The target is a bacterial restriction endonuclease: MPSALEYEQQILTYDWEQLLTLWEAVESRDTPDWDAGKAFEYLVLRAFQLDQADVVYPYGVRVSGAEIEQIDGILYTEGLACLVECKDWSDGVSIEPIAKMRNQLMRRHASTIGIVFSQGGFTVPAIILARYVAPQMILLWNGDEVGYALRQRQMRSSLRAKYRFCIEQGDPLFDIRPREEREVL

The starting binder is a nanobody: QVQLVESGGGLVQAGGSLRLSCAASRRTPGLDAMAWFRQAPGKEREFVAKIKWGNGRTTYGDSVKGRFTISRDNAEYLVYLQMDSLKPEDTAVYYCAAKVYVKVGKKYEPKIYWGQGTQVTVSS

Predicted complex (target, then binder):
């Protein structure tokens, strides 16, 4: 299976249409050229990069030659510095990935925020935990929102909308999709 | 552009069952979800059930949970609604709907296609 560098080199060749094709494969769980969960991780970061955000692809944090932490990605955009976690699970993300993200944020500068992308969404306990991680902030993106943002080519503006809503209303799960899209289908 | 054809409606006694089918008229690139809605005379259209095309995830309206089941045949672009334990208040015209993302310029816009409906009548 490809290395992290090989995955990064591969995804850097994708344009928006190739990302949409990959997204459809991720949704149908048919990504034979990618290790479990890797297609989703690299897809999300590439989409932000195509939308002109600065991104850091997955990497290991090392101290004295030993890897102490694996980071799924970093986003620098909209005046924000964001740690990224991506979960390509069919079931919703539970409290554990939220708690992990909170711990990672505690080891970073206070201005750093977290973003968890979950293809299958979030459990009620996970959403509750994400509301109560102050002084940290963890924004939540479900798969329907990822698909919508890809189709609109609006990764950065969607992030900004979620960030602002979380500041103004304390809710990290603002749905970026238009009301009519959410209500009908 | 996409045509949806419902079938399987009819008259059934309370407590009975029916299975509705909906077929898309062609292969449908960009299909995101298919759903069933219903409308009784004098009432607004009500959501019944939805299935996401890519992953099969289902959602149900509160009034039908536990009694109705939506399912699909990916290869044939078919969606089904199995309706069990039917009640007179389930009497309505049932509509199939599909959400399809259509390319408009460089972006994709959602479009909703509706079938013509099939009558379901549940007698007491």
């Amino acid at each position: 299976m490809p290395s992290a560098l090989e995955y990064e080199q591969q995804i850097l060749t994708y344009d928006w249409e190739q990302l949409l094709t990959l997204w459809e494969a991720v949704e149908s769980r048919d990504t034979p050229d990618w290790d479990a969960g890797k297609a989703f991780e690299y897809l999300v970061l590439r989409a932000f990069q195509l939308d002109q955000a600065d991104v850091v692809y997955p990497y290991g944090v090392r101290v004295s030659g030993a890897e102490i932490e694996q980071i799924d990605g970093i986003l620098y955009t909209e005046g924000l510095a964001c740690l990224v976690e991506c979960k390509d699970w069919s079931d919703g993300v539970s409290i554990e990935p939220i708690a992990k993200m909170r711990n990672q944020l505690m080891r970073r500068h206070a201005s750093t925020i977290g973003i968890v992308f979950s293809q299958g969404g979030f459990t009620v306990p996970a959403i509750i935990l994400a509301r109560y991680v102050a002084p940290q902030m963890i924004l939540l993106w479900n798969g329907d929102e990822v698909g919508y943002a890809l189709r609109q080519r609006q990764m950065r503006s969607s992030l900004r909308a979620k960030y602002r809503f979380c500041i103004e209303q304390g809710d990290p799960l603002f749905d970026i999709r238009p009301r009519e899209e959410r209500e009908v289908l | 552009q996409v045509q949806l054809v419902e079938s399987g409606g009819g008259l059934v006694q309370a407590g009975g069952s029916l299975r509705l089918s909906c077929a898309a008229s062609r292969r449908t690139p960009g299909l995101d979800a298919m759903a069933w809605f219903r409308q009784a005379p004098g009432k607004e259209r009500e959501f019944v059930a939805k299935i996401k095309w890519g992953n099969g995830r289902t959602t149900y309206g509160d009034s039908v949970k536990g009694r109705f089941t939506i399912s699909r045949d990916n290869a044939e672009y078919l969606v089904y609604l199995q309706m069990d334990s039917l009640k007179p208040e389930d009497t309505a015209v049932y509509y199939c709907a599909a959400k399809v993302y259509v390319k408009v310029g460089k972006k994709y816009e959602p479009k909703i296609y509706w079938g013509q409906g099939t009558q379901v009548t549940v007698s007491s």

The site includes the target's helical residues E17, L20, T21, E24, E27 and S28, a neighboring patch at R151 to Q154, and the end of its chain, E181, V184 and L185. Its S90, G120 and D144 lie near the binder's CDR2 loop. Numbering is sequential along each chain and follows no antibody scheme. All structures and binding changes here are computed, not measured, and come from a model's assessment of each variant's interface. Each mutant is compared with the parent, the best design up to that point.

The first mutant is R57F/Y101L. In CDR2, R57 forms a salt bridge with the target's D144. In CDR3, Y101 lies against the target's R151 and hydrogen bonds to its E181. The pair is predicted to diminish binding greatly, and the model cannot place the binder reliably. Losing the charge pair, the ring or both could be responsible.

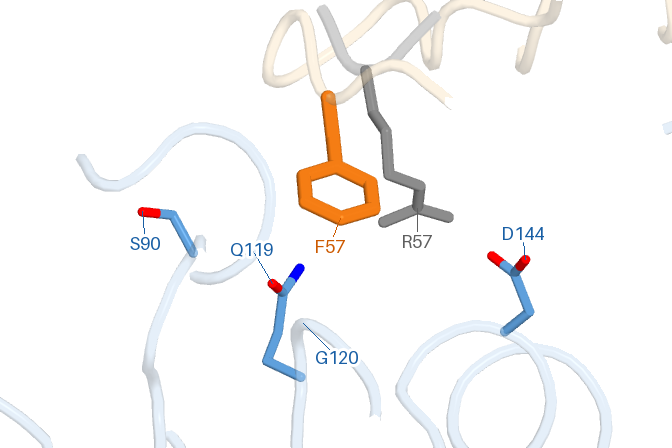
R57F near the target's S90, Q119, G120 and D144, with the old side chain gray, the new one orange and target residues blue. Here and below, any dashes link polar atoms that lie close in one sampled model; the text counts only contacts that most of the models share.

In G54R/P110V, the CDR2 glycine only grazes the target's E27 and S28, and the CDR3 proline grazes its E181. Together the changes are predicted to boost binding, and this mutant becomes the parent. R54 forms salt bridges with the target's E24 and E27, while V110 packs against its E181. A long, positive side chain plausibly suits the two glutamates, though either change could contribute.

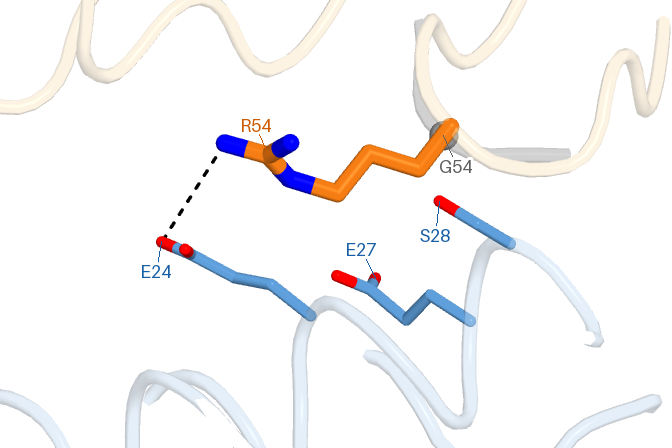
G54R beside the target's E24, E27 and S28.

R54G removes the arginine that bridges those glutamates and leaves V110 in place. The reversal is predicted to diminish binding. Glycine again scarcely reaches the target, so the arginine appears to make a contribution of its own.

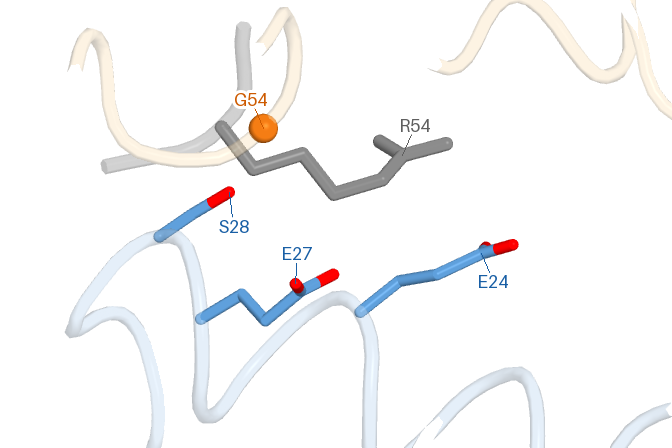
R54G with the target's E24, E27 and S28.

R54K replaces the same arginine with another positive residue. Predicted binding falls. Lysine lies against the target's E24 and E27 but forms neither salt bridge. Charge alone seems insufficient, probably because arginine's guanidinium group reaches farther and offers more hydrogen bond donors.

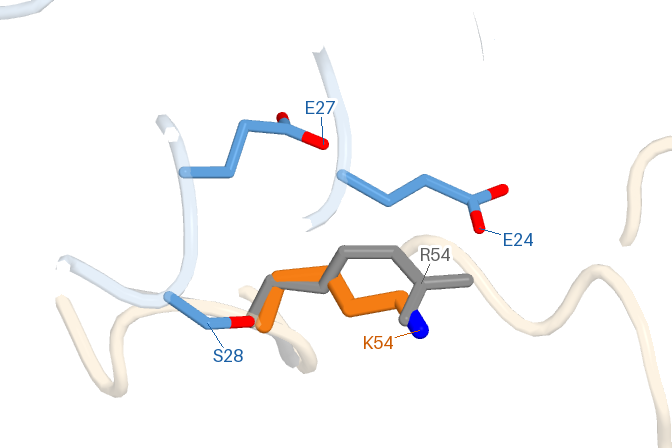
R54K next to the target's E24, E27 and S28.

G30R alters a CDR1 glycine that has no consistent contact with the target. It is predicted to boost binding greatly and is carried forward, making G30R/G54R/P110V the parent. R30 forms salt bridges with the target's E17 and E24, hydrogen bonds to its T21, and packs against its L20 and E24. The likely advantage is that one side chain spans successive turns of a helix, pairing with acids while covering nonpolar surface.

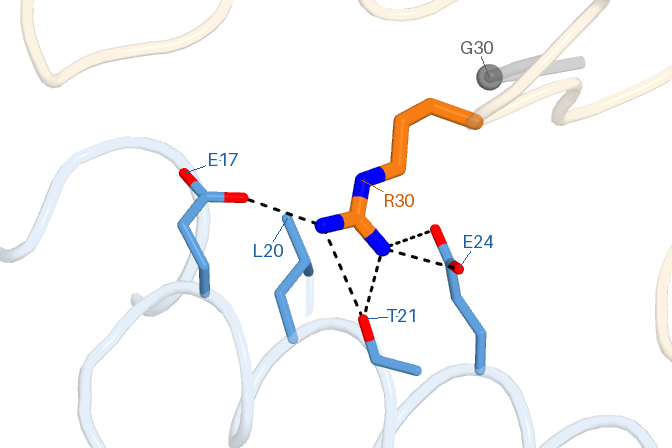
G30R and the target's E17, L20, T21 and E24.

The next mutant is R57Y/K106R. In this parent, R57 hydrogen bonds to the backbone of the target's S90. In CDR3, K106 rests against the target's R153 and bonds to it through its own backbone. Predicted binding is essentially unchanged, and the parent stays. Y57 makes no lasting contact. R106 keeps both of the lysine's interactions, as expected for a backbone bond and a similarly long side chain, but brings its charge close to that of R153.

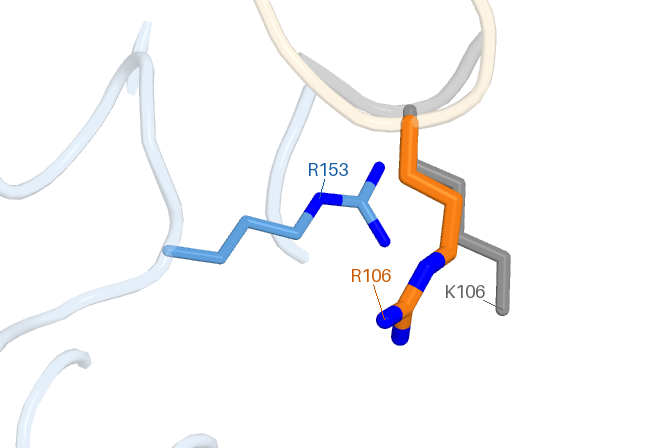
K106R beside the target's R153.

R30Y puts an aromatic ring in place of the arginine that engages the target's E17, L20, T21 and E24. This is predicted to diminish binding sharply. Tyrosine retains only packing against E24, and the binder's K103 and Y108 also stop packing against E17. Bulk evidently cannot substitute for a flexible, positive side chain on this acidic surface.

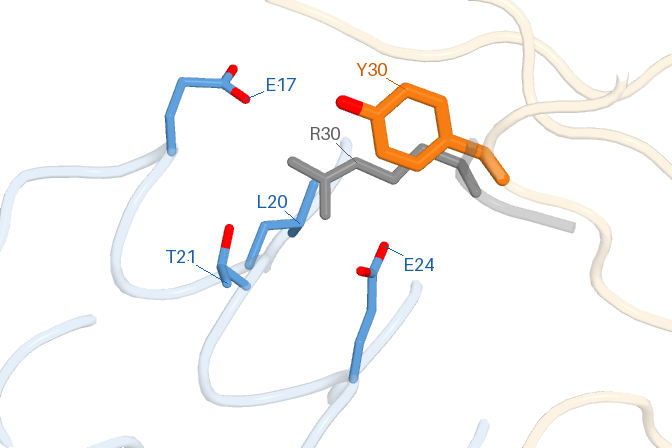
R30Y with the target's E17, L20, T21 and E24.

A97G/Y108V shortens two CDR3 residues. A97 touches the target's L185. Y108 packs against the target's E17, L20 and R151, hydrogen bonds to E17, and uses its backbone to bond with R151 and Q152. The model predicts a large loss of binding. G97 hardly reaches L185. V108 keeps the backbone bonds and the packing on L20 and R151 but loses E17, and the binder's R30 also loses its bonds to E17 and T21. Disruption around E17 is a plausible cause, although A97G may share responsibility.

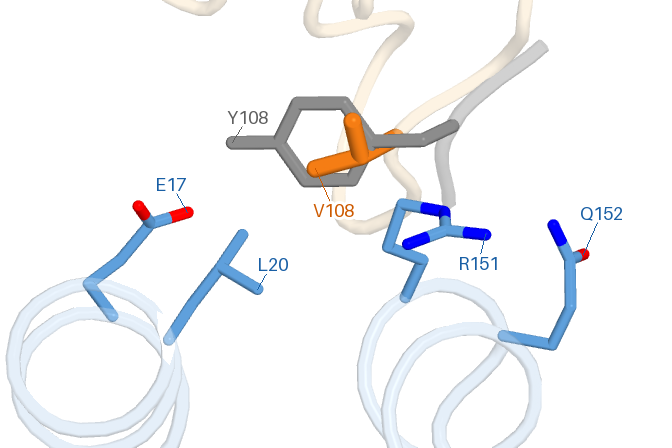
Y108V among the target's E17, L20, R151 and Q152.

R57Y alone replaces the arginine bonded to the backbone of the target's S90. It is predicted to leave binding about the same. Tyrosine finds no stable partner, so the bond appears dispensable. This also casts suspicion on Y101L in the first mutant, though that mutant had a different parent and a different ring at 57.

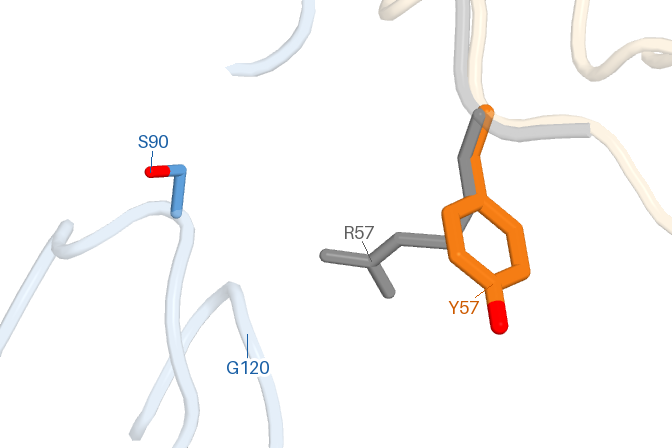
R57Y near the target's S90 and G120.

Y101R changes a tyrosine that, in this parent, both packs against and hydrogen bonds to the target's R151 and E181. The substitution is predicted to diminish binding severely, and no dependable bound arrangement emerges. Arginine could in principle pair with E181, but it would sit beside the positive R151 and give up the broad aromatic face.

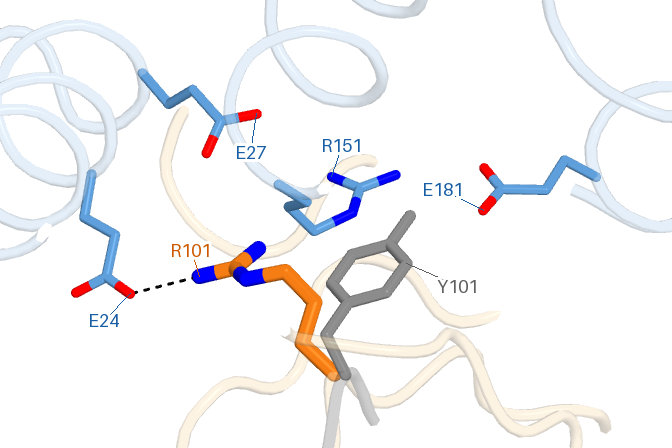
Y101R with the target's E24, E27, R151 and E181.

K52Y/I112V changes a CDR2 lysine paired with the target's D144 and a CDR3 isoleucine packed against its V184 and L185. The predicted effect is negligible, and neither change is kept. Y52 has no persistent contact, and V112 only brushes L185. Neither the salt bridge nor isoleucine's extra carbon seems essential.

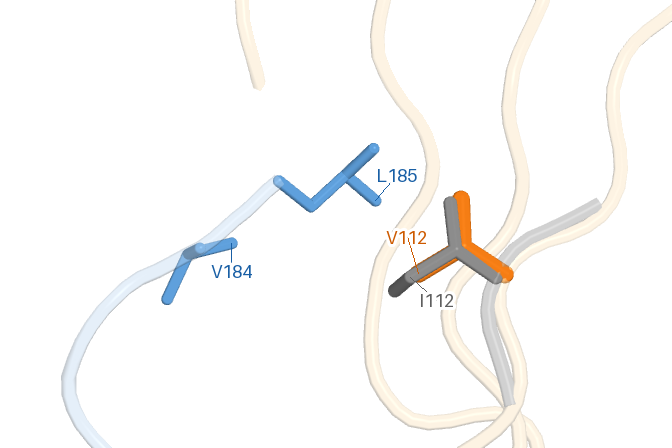
I112V beside the target's V184 and L185.

In R54K/K99Y, the parent's R54 lies against the target's E24 and E27, with a salt bridge to E24 and a backbone bond to S28. K99, in CDR3, bonds to the backbone of the target's E181 and packs against its L185. The combination is predicted to diminish binding. K54 keeps only the packing, while Y99 loses the bond and barely meets V184 and L185. Since R54K was already unfavorable in an earlier parent, the cost of K99Y is uncertain.

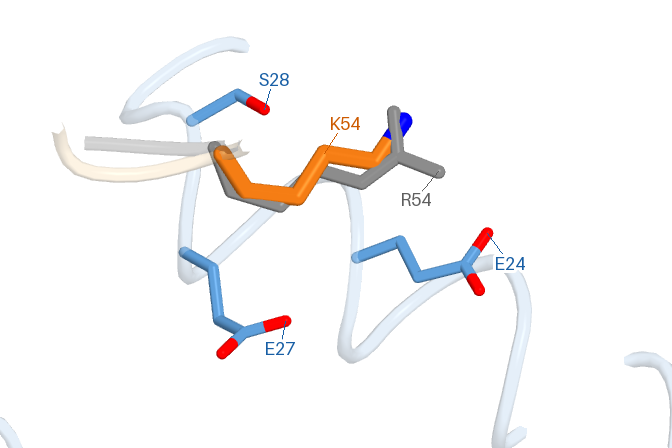
R54K with the target's E24, E27 and S28.

Y101W enlarges the ring that lies against, and bonds to, the target's R151 and E181. Predicted binding holds steady, so the parent is retained. Tryptophan loses both hydrogen bonds but packs against both residues and reaches the target's Y148. Set beside the leucine and arginine mutants, this suggests that an aromatic face matters more here than the hydroxyl.

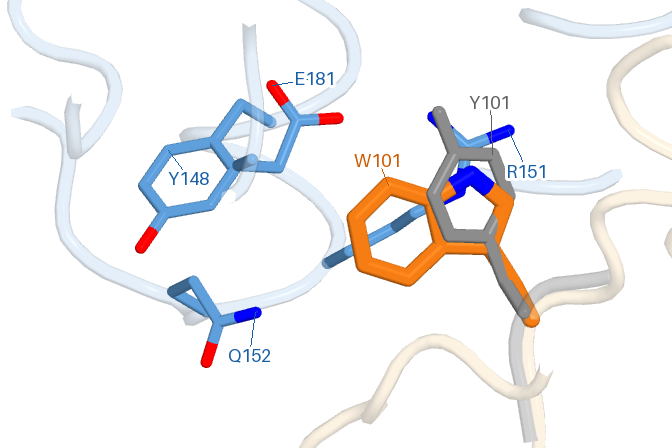
Y101W among the target's Y148, R151, Q152 and E181.

Y108D substitutes a short acid for the ring that sits against the target's E17, L20 and R151. A steep drop in binding is predicted, with no reliable placement of the binder. Aspartate would probably leave L20 uncovered and bring a negative charge toward E17.

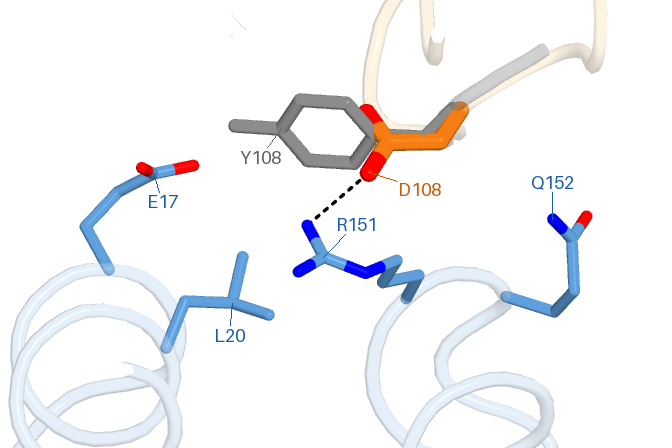
Y108D with the target's E17, L20, R151 and Q152.

Y108F/I112L removes the hydroxyl that bonds to the target's E17 and reshapes the side chain touching its V184 and L185. These changes are predicted to diminish binding. F108 preserves the backbone bonds and the packing on L20 and R151, while L112 touches only L185. As in the Y108V double mutant, both position 108 and the binder's R30 lose their bonds to E17. The hydroxyl may help hold that glutamate in place, but a cost from I112L cannot be excluded.

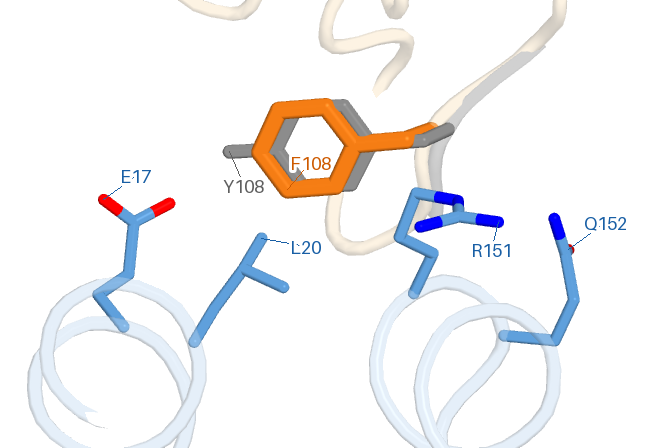
Y108F beside the target's E17, L20, R151 and Q152.

A33H/K99R changes a CDR1 alanine that grazes the target's L185 and the lysine that contacts its L185 and E181 backbone. The model predicts no appreciable difference in binding, and neither change is adopted. H33 remains marginal. R99 keeps the lysine's contacts and adds a salt bridge and packing with E181, but the binder's Y101 and V110 stop packing against that glutamate. The gains and losses may offset each other.

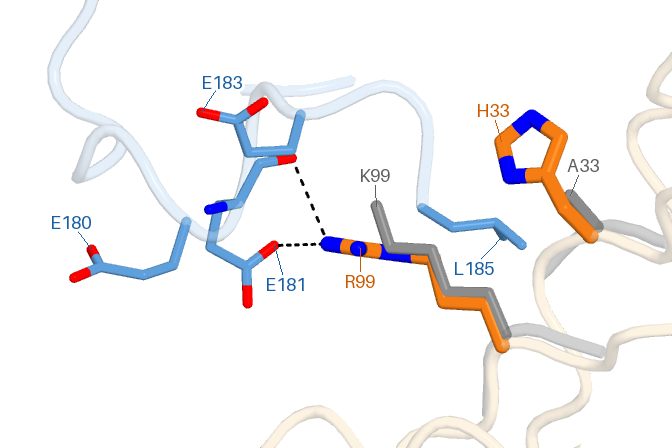
K99R and A33H near the target's E180, E181, E183 and L185.

I112V alone trims the isoleucine resting on the target's V184 and L185. It is predicted to have little effect on binding, and the parent stands. Valine still packs against V184, which suggests that a slightly smaller branched side chain is adequate.

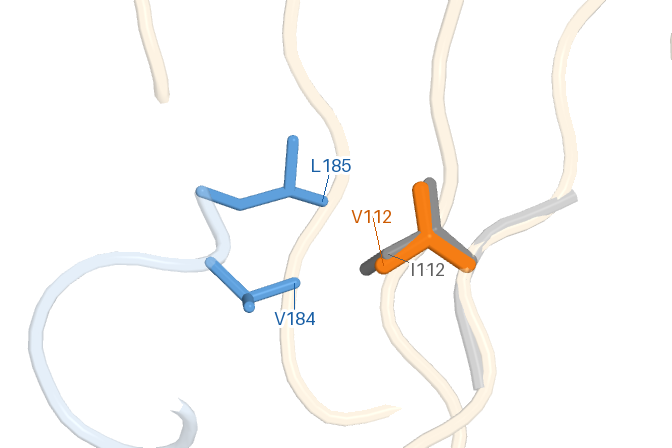
I112V with the target's V184 and L185.

The best design overall is G30R/G54R/P110V, which has a confidently modelled interface and is predicted to bind much better than the starting nanobody: QVQLVESGGGLVQAGGSLRLSCAASRRTPRLDAMAWFRQAPGKEREFVAKIKWRNGRTTYGDSVKGRFTISRDNAEYLVYLQMDSLKPEDTAVYYCAAKVYVKVGKKYEVKIYWGQGTQVTVSS

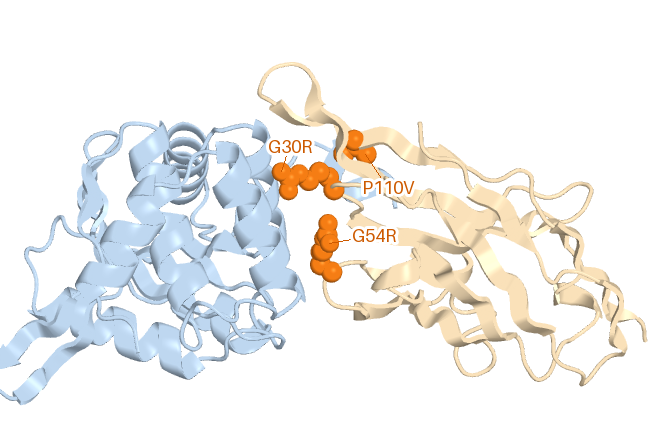
The final complex, with the target pale blue, the binder pale orange and the side chains that differ from the start as orange spheres.

For this target, the predictions favor arginines at binder positions 30 and 54, facing the acidic helix that carries E17, E24 and E27. They also favor two aromatic residues in CDR3: tyrosine at 108, where it covers the target's L20 and R151 and bonds to E17, and tyrosine or tryptophan at 101, against the target's R151 and E181. The binder's F37, K50, A97, K99 and I112 surround the target's terminal L185. Here isoleucine or valine serves at 112, and lysine or arginine appears acceptable at 99. Positions 52, 57 and 106 tolerate the changes to tyrosine, tyrosine and arginine, respectively, while the separate value of V110 is unresolved. The predictions argue against glycine or tyrosine at 30, glycine or lysine at 54, arginine at 101 and aspartate at 108, and, less certainly, against leucine at 101 or any side chain at 108 that gives up the bond to the target's E17.